# Recognition of a MIP18 family-like domain by a helical minibinder

The target was a MIP18 family-like domain-containing protein from Chloroflexota, possibly a single domain of it, with this sequence: MQSEVEKIRTALREVIDFEIGLDVVALGLIRNVEVTDDAVTITMILTSPMCPMASFMVQQVQEQASGTTDKSINVVLGREMWKPDMMEQEARDALGI

The starting design was an 83-residue minibinder: SEATERLVRDFFDQALRLMRRGASARELQRLMRSHARTIRASPDFREILRVNRRYFREHFEELDRAMSEWMASLERAARAARQ

Structure prediction before any mutation:
């Protein structure tokens, strides 16, 4: 059985980063998913600090997460700089990193 | 390669056309997901990602303007539907 966090992360794979062209989960942009009784808080980052798509991506992450639960969804932009080593292993293997 | 350059250019041209004609968020999402599937399935995966990122950065101002105008149009449509 999928955990609630895993259900959320699976749903977030529908959100594609426009600059790179891969989903936000594969890129490691979803840094944390915290689930309480009342709310889900998702911490995400961007592949570059000046991404013009940021508000659209936040809206898409919120929409996809909302489809998995009746809980409140909070999406917070983190301060970490994205690095290619944050990508999930399968994507890193394909790139030879 | 020329094939990779064309694939990436065609994606961004299609995205710009959708945004400029006021297409729905769902339509743009479908295009973006289709592109991601093409990238993942390709033996040229690394090259396509590199070219995609380069193309995005080279056309940043045009993409940013089109996205901003498109999002504004989505907000106007949403406001009208509430009235």
């Amino acid at each position: 059985m999928q955990s609630e966090v895993e259900k959320i992360r699976t749903a977030l794979r529908e959100v594609i980063d426009f600059e790179i062209g891969l989903d936000v989960v594969a890129l490691g942009l979803i840094r944390n998913v915290e689930v309480t009784d009342d709310a889900v808080t998702i911490t995400m980052i961007l592949t570059s600090p000046m991404c013009p798509m940021a508000s659209f991506m936040v809206q898409q992450v919120q929409e996809q997460a909302s489809g998995t639960t009746d809980k409140s969804i909070n999406v917070v932009l983190g301060r970490e700089m994205w690095k290619p080593d944050m990508m999930e292993q399968e994507a890193r293997d394909a790139l030879g990193i | 390669s020329e094939a990779t350059e064309r694939l990436v250019r065609d994606f961004f041209d299609q995205a710009l056309r959708l945004m400029r004609r006021g297409a729905s968020a769902r339509e743009l999402q479908r295009l973006m997901r289709s592109h991601a599937r093409t990238i993942r399935a390709s033996p040229d995966f690394r090259e396509i990602l590199r070219v995609n990122r380069r193309y995005f950065r080279e056309h940043f101002e045009e993409l940013d303007r089109a996205m901003s105008e498109w999002m504004a149009s989505l907000e106007r449509a949403a406001r009208a539907a509430r009235q």

The site centered on a target loop running from I16 to D23, in which hydrophobic I16, F18, I20 and L22 lay among acidic residues. It was flanked by the target's helical E14, a largely nonpolar patch formed by P52, M53 and F56, and A94 and L95 near the C terminus. Binder helices 2 and 3 supplied most of the interface, while helix 1 helped enclose target F18.

All structures and binding effects described here were computed; none were measured. Each variant was compared with its parent, the best design up to that point.

## The backbone of the central loop

The variant L28->W/N52->I ranked far worse than the starting design. In the parent, L28 on binder helix 2 rested against target F56, and N52 on helix 3 hydrogen-bonded to the backbone of target F18 and E19. Isoleucine cannot make such side-chain bonds, and tryptophan needs much more room than leucine. Either change could have been responsible, but the variant could not be placed reliably on the target, so its contacts were unknown.

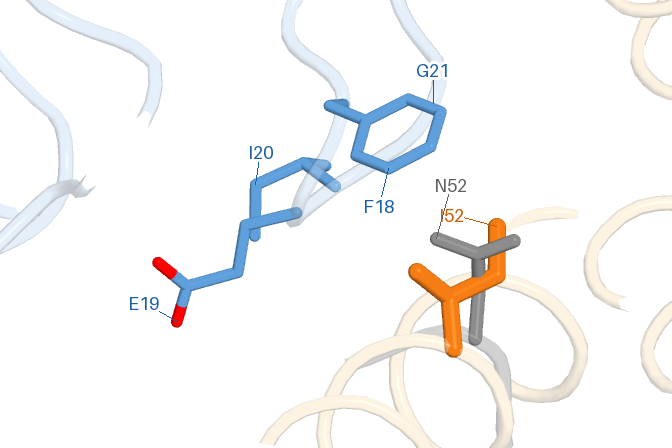
N52->I near target F18, E19, I20 and G21, with the variant laid onto the parent's pose, the old side chain in gray, the new one in orange and target residues in blue. The close-ups each come from a single predicted structure, whose polar contacts are dashed; a bond that most other predictions lack is treated as absent in the text.

A15->V/N52->S was strongly disfavored by the calculation. On binder helix 1, valine touched target F18 as alanine had. Serine at binder position 52 only grazed target E19, and the backbone hydrogen bonds disappeared. Although polar, serine was probably too short to replace asparagine. Contacts along helix 2 also shifted, however, and the effects of the two mutations could not be separated.

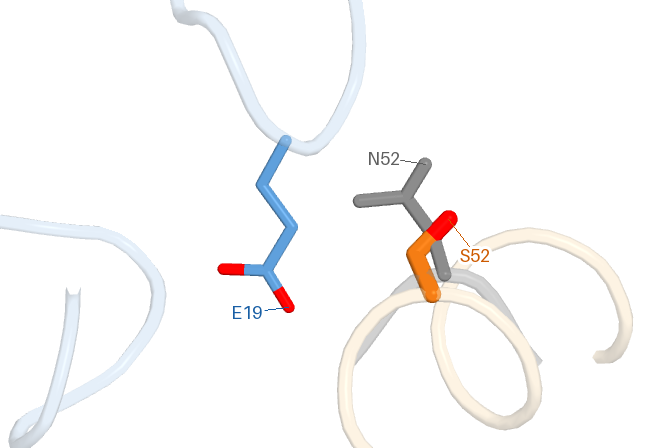
N52->S beside target E19, with the parent laid onto the variant's pose.

## The acidic flank and the nonpolar patch

With R33->H, the binder was predicted to bind more weakly. R33, on binder helix 2, had lain against target E14 and I16, forming both a salt bridge and a backbone hydrogen bond with E14. The shorter, mostly neutral histidine still touched and hydrogen-bonded to E14 but no longer reached I16. Losing the salt bridge, with no other binder residue taking it over, may have accounted for the decline.

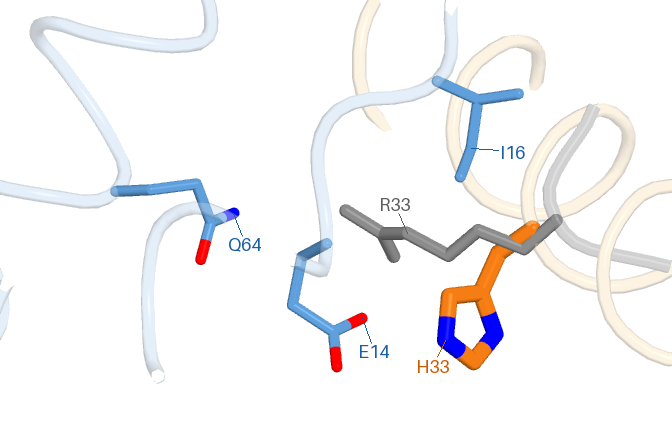
R33->H with target E14, I16 and Q64.

M71->W, on binder helix 3, left the ranking about the same and was not retained. Tryptophan preserved the methionine's contacts with target S55 and F56 and extended to Q59. This edge of the patch apparently had room for a large ring, but covering more surface brought no evident benefit.

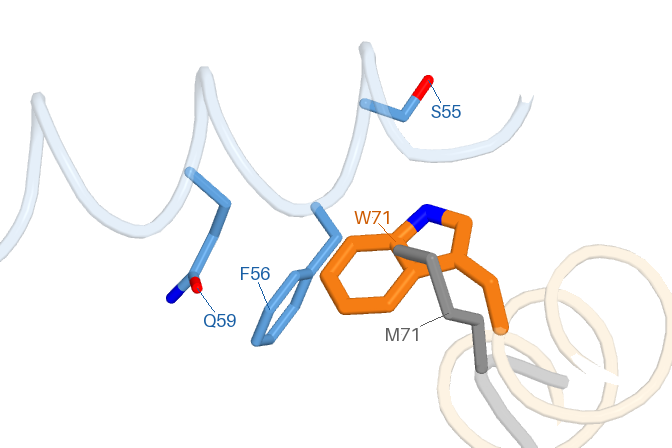
M71->W with target S55, F56 and Q59.

The pair R33->M/R40->P was predicted to be severely damaging. Methionine stayed against target E14 and I16, and binder R37 took over the salt bridge to E14. Proline lost the salt bridge that binder R40 had made with target D23 and found no lasting contact of its own. Because proline lacks a backbone amide hydrogen, it may also have distorted helix 2; neighboring binder I39 did lose contact with target G21. Neither mutation was tested alone.

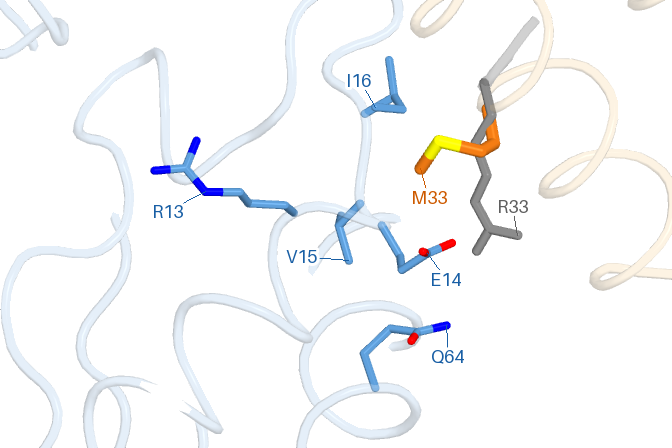
R33->M with target R13, E14, V15, I16 and Q64.

M67->F ranked worse than the parent. On binder helix 3, methionine had touched target M53, whereas phenylalanine touched P52, M53 and F56 of the target. Elsewhere, binder R33 lost contact with target I16. The contacts did not readily explain the result, although a rigid ring might have fitted this patch less comfortably than a flexible chain.

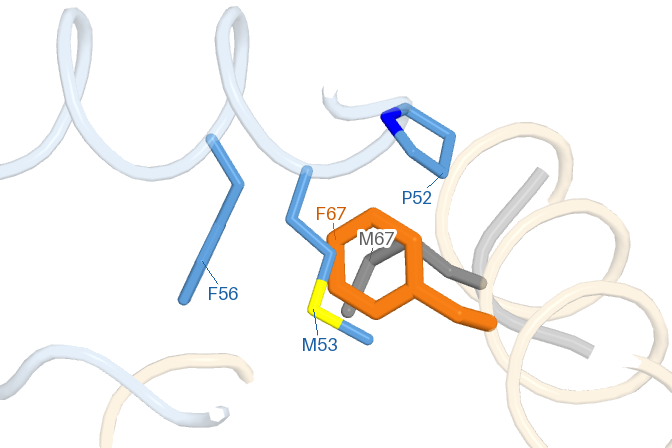
M67->F with target P52, M53 and F56.

The calculation favored R33->V/D64->S, which became the new parent. Valine kept a packing contact with target E14, while its neighbors on helix 2 assumed the arginine's polar roles: Q29 hydrogen-bonded to the E14 backbone and R37 formed the salt bridge. On helix 3, serine lay against target P52 as aspartate had, and binder M67 gained contact with target F56. The benefit could have come from the rearrangement around E14, from removing a charge beside a nonpolar surface, or from both.

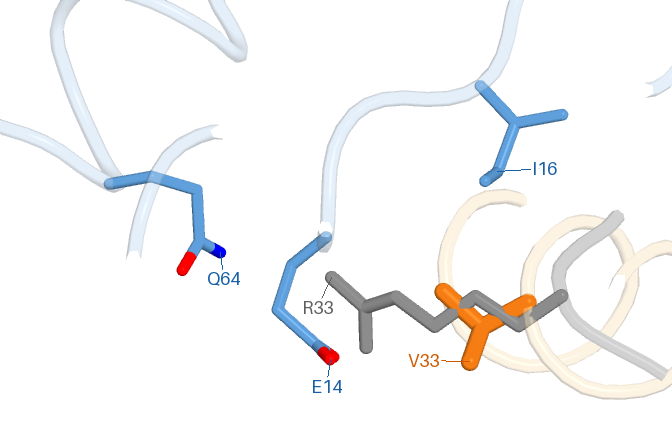
R33->V with target E14, I16 and Q64.

In this new parent, S64->F was disfavored. Phenylalanine met the same target residue as serine, P52, without gaining another partner, and binder F45 lost contact with target L22. The ring may have been too bulky for the position, though the contacts alone did not establish this. Serine was kept.

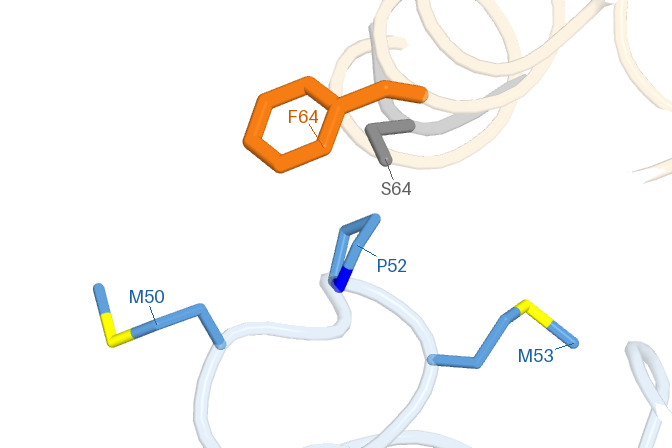
S64->F with target M50, P52 and M53.

## Around target F18 and F56

The single mutation N52->M was predicted to weaken binding greatly. Methionine settled against target I20 in place of the asparagine's hydrogen bonds to the F18 and E19 backbone. Target E19 also lost its packing against binder R53 and its salt bridge with binder R57. This variant isolated position 52 and agreed with both earlier pairs that had altered it. The likely lesson was that the asparagine amide satisfied the loop's polar backbone and helped position helix 3, roles that hydrophobic contact could not fill.

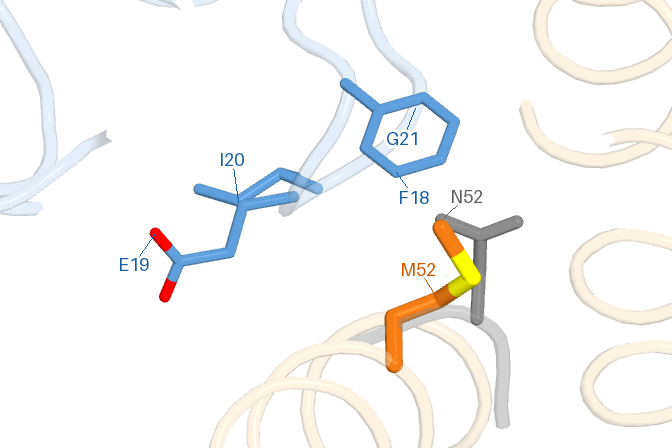
N52->M with target F18, E19, I20 and G21.

W70->Y was predicted to be advantageous and was carried forward. Both aromatic side chains, on binder helix 3, rested against target F56. The differences lay elsewhere: among them, binder L28 reached target F18 and binder Q29 gained a hydrogen bond to target E14, while binder F45 left target L22. The smaller ring may have preserved the aromatic contact while letting helix 2 settle more closely.

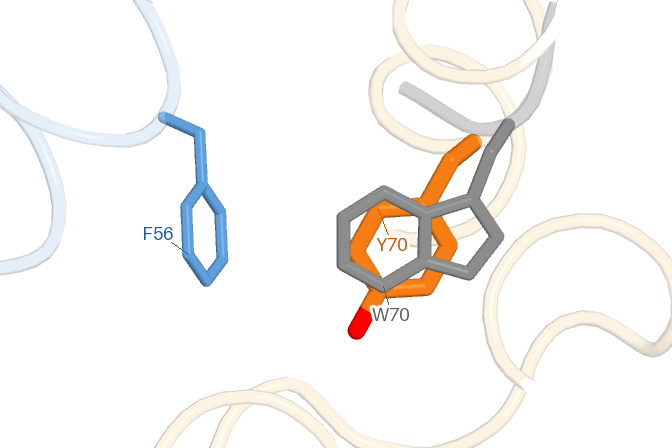
W70->Y beside target F56.

## The loop's margins and the target's C terminus

F45->A ranked about level with the parent, which now carried V33, S64 and Y70. On binder helix 3, F45 had touched target A94, whereas alanine made no persistent contact. That a whole ring could be removed with so little effect suggested that this contact contributed little. The parent was unchanged.

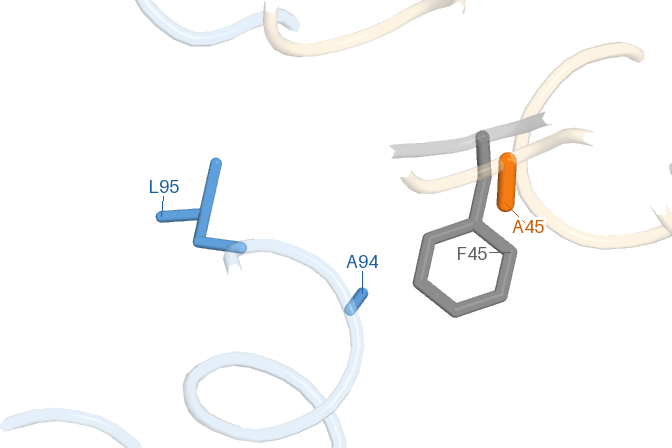
F45->A with target A94 and L95.

The conservative mutation R40->K was predicted to be tolerated, with no gain, and was not adopted. Lysine maintained the salt bridge from helix 2 to target D23. It gave up the arginine's contact with target L22 but also avoided its closeness to the positively charged target R13. These changes may have offset each other, or each may have been minor.

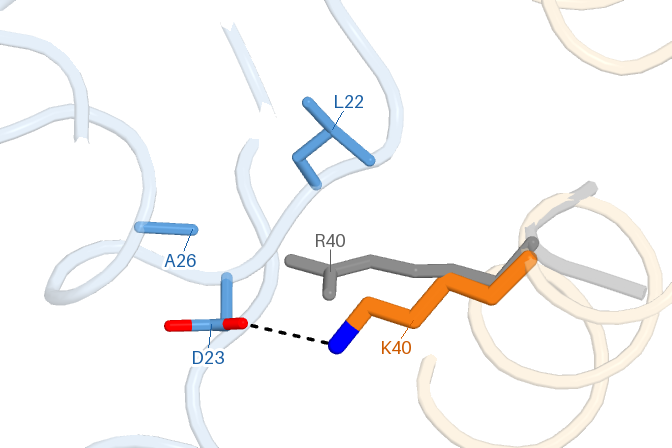
R40->K with target L22, D23 and A26.

The calculation neither favored nor disfavored A36->S/F60->Y. Each mutation added a hydroxyl while preserving a contact. S36 on binder helix 2 stayed against target I16 and hydrogen-bonded to the G21 backbone; Y60 on helix 3 stayed against target P52 and bonded to the M50 backbone. Polar groups must shed water to pair at an interface, so the new bonds may only have repaid that cost. Neither mutation was kept.

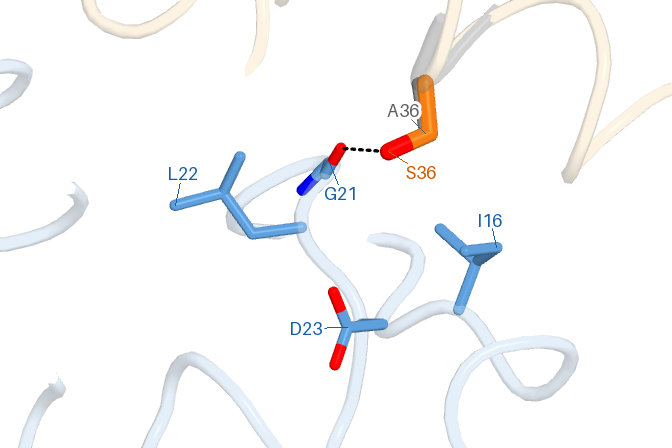
A36->S with target I16, G21, L22 and D23.

The charge reversal R57->E made little difference to the ranking. It replaced a salt bridge between binder helix 3 and target E19 with two negative charges in proximity. The contacts did not explain the lack of a penalty, although water can screen exposed charges. The parent retained arginine.

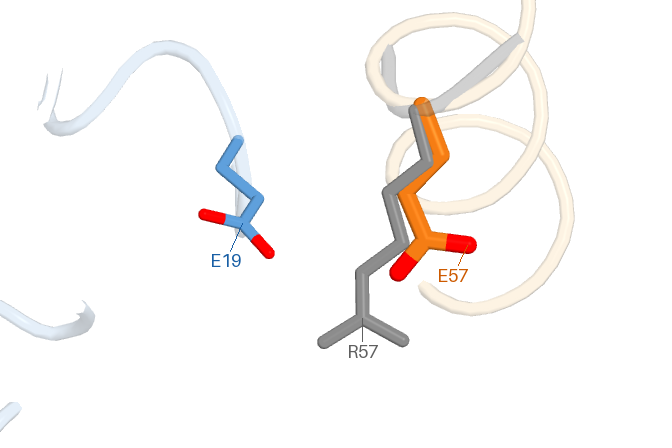
R57->E beside target E19.

L49->A was predicted to bind about as tightly as the parent and did not replace it. Leucine on binder helix 3 had contacted target L22 and L95, while alanine only brushed I20 and L95. Binder F45 regained contact with target L22, perhaps compensating. Tolerance of separate truncations at binder positions 45 and 49 therefore did not show that both side chains could go at once.

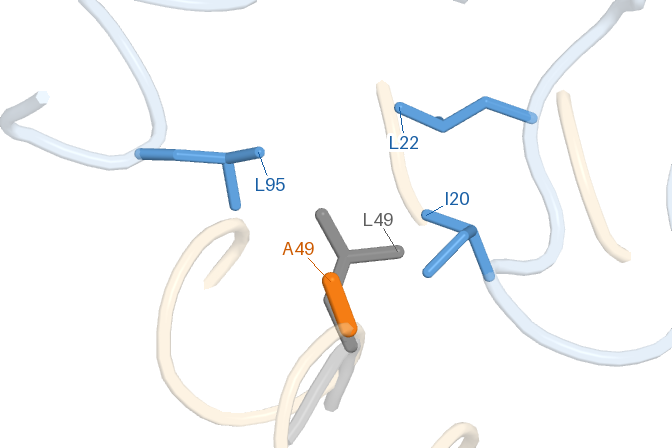
L49->A with target I20, L22 and L95.

R37->H, on binder helix 2, ranked much like the parent and was not carried forward. The salt bridge to target E14 vanished, and histidine formed no stable contact in its place. With binder Q29 and V33 still engaging E14, the charge pair appeared dispensable in this setting.

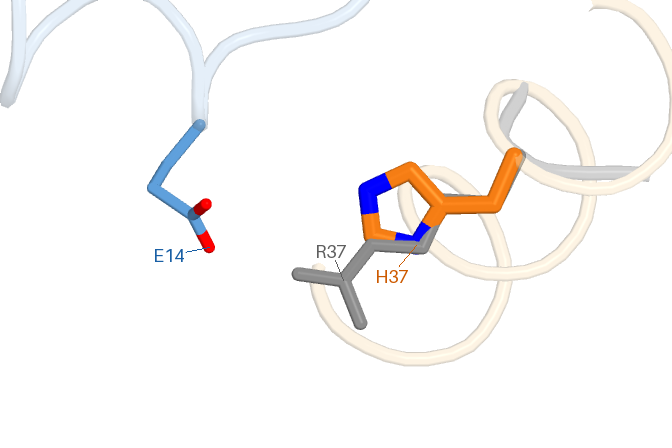
R37->H beside target E14.

## The interface as a whole

The best design carried R33->V/D64->S/W70->Y, ranked far better than the start and had a confidently predicted interface. Its sequence was: SEATERLVRDFFDQALRLMRRGASARELQRLMVSHARTIRASPDFREILRVNRRYFREHFEELSRAMSEYMASLERAARAARQ

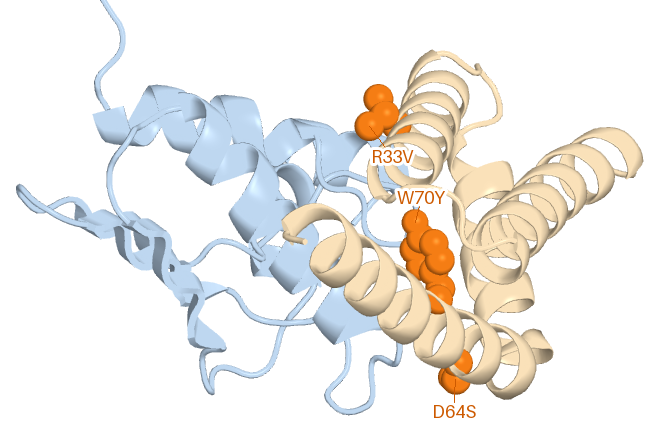
The whole final complex, with the target in pale blue, the binder in pale orange and the side chains changed by R33->V/D64->S/W70->Y as orange spheres.

The predictions most clearly favored asparagine at binder position 52, hydrogen-bonded to the backbone of target F18 and E19. Around this polar anchor, the best model placed nonpolar side chains: binder F11, A15, L28, M32, F56 and M67 enclosed target F18, and binder M32, V33 and A36 covered target I16. Against the target patch from P52 to F56, the calculation preferred moderate size in the binder, with serine over phenylalanine at 64, methionine over phenylalanine at 67 and tyrosine over tryptophan at 70. Valine at binder position 33 was favored together with S64, when neighboring residues supplied the polar contacts to target E14.

Binder positions 37, 45, 49, 57 and 71 each tolerated a substantial change, and position 40 accepted either arginine or lysine. The predictions argued against replacing N52, placing histidine at 33 or phenylalanine at 64 or 67, and, less certainly, introducing proline into helix 2. They gave no reason to expect tighter binding from an added contact or hydrogen bond alone.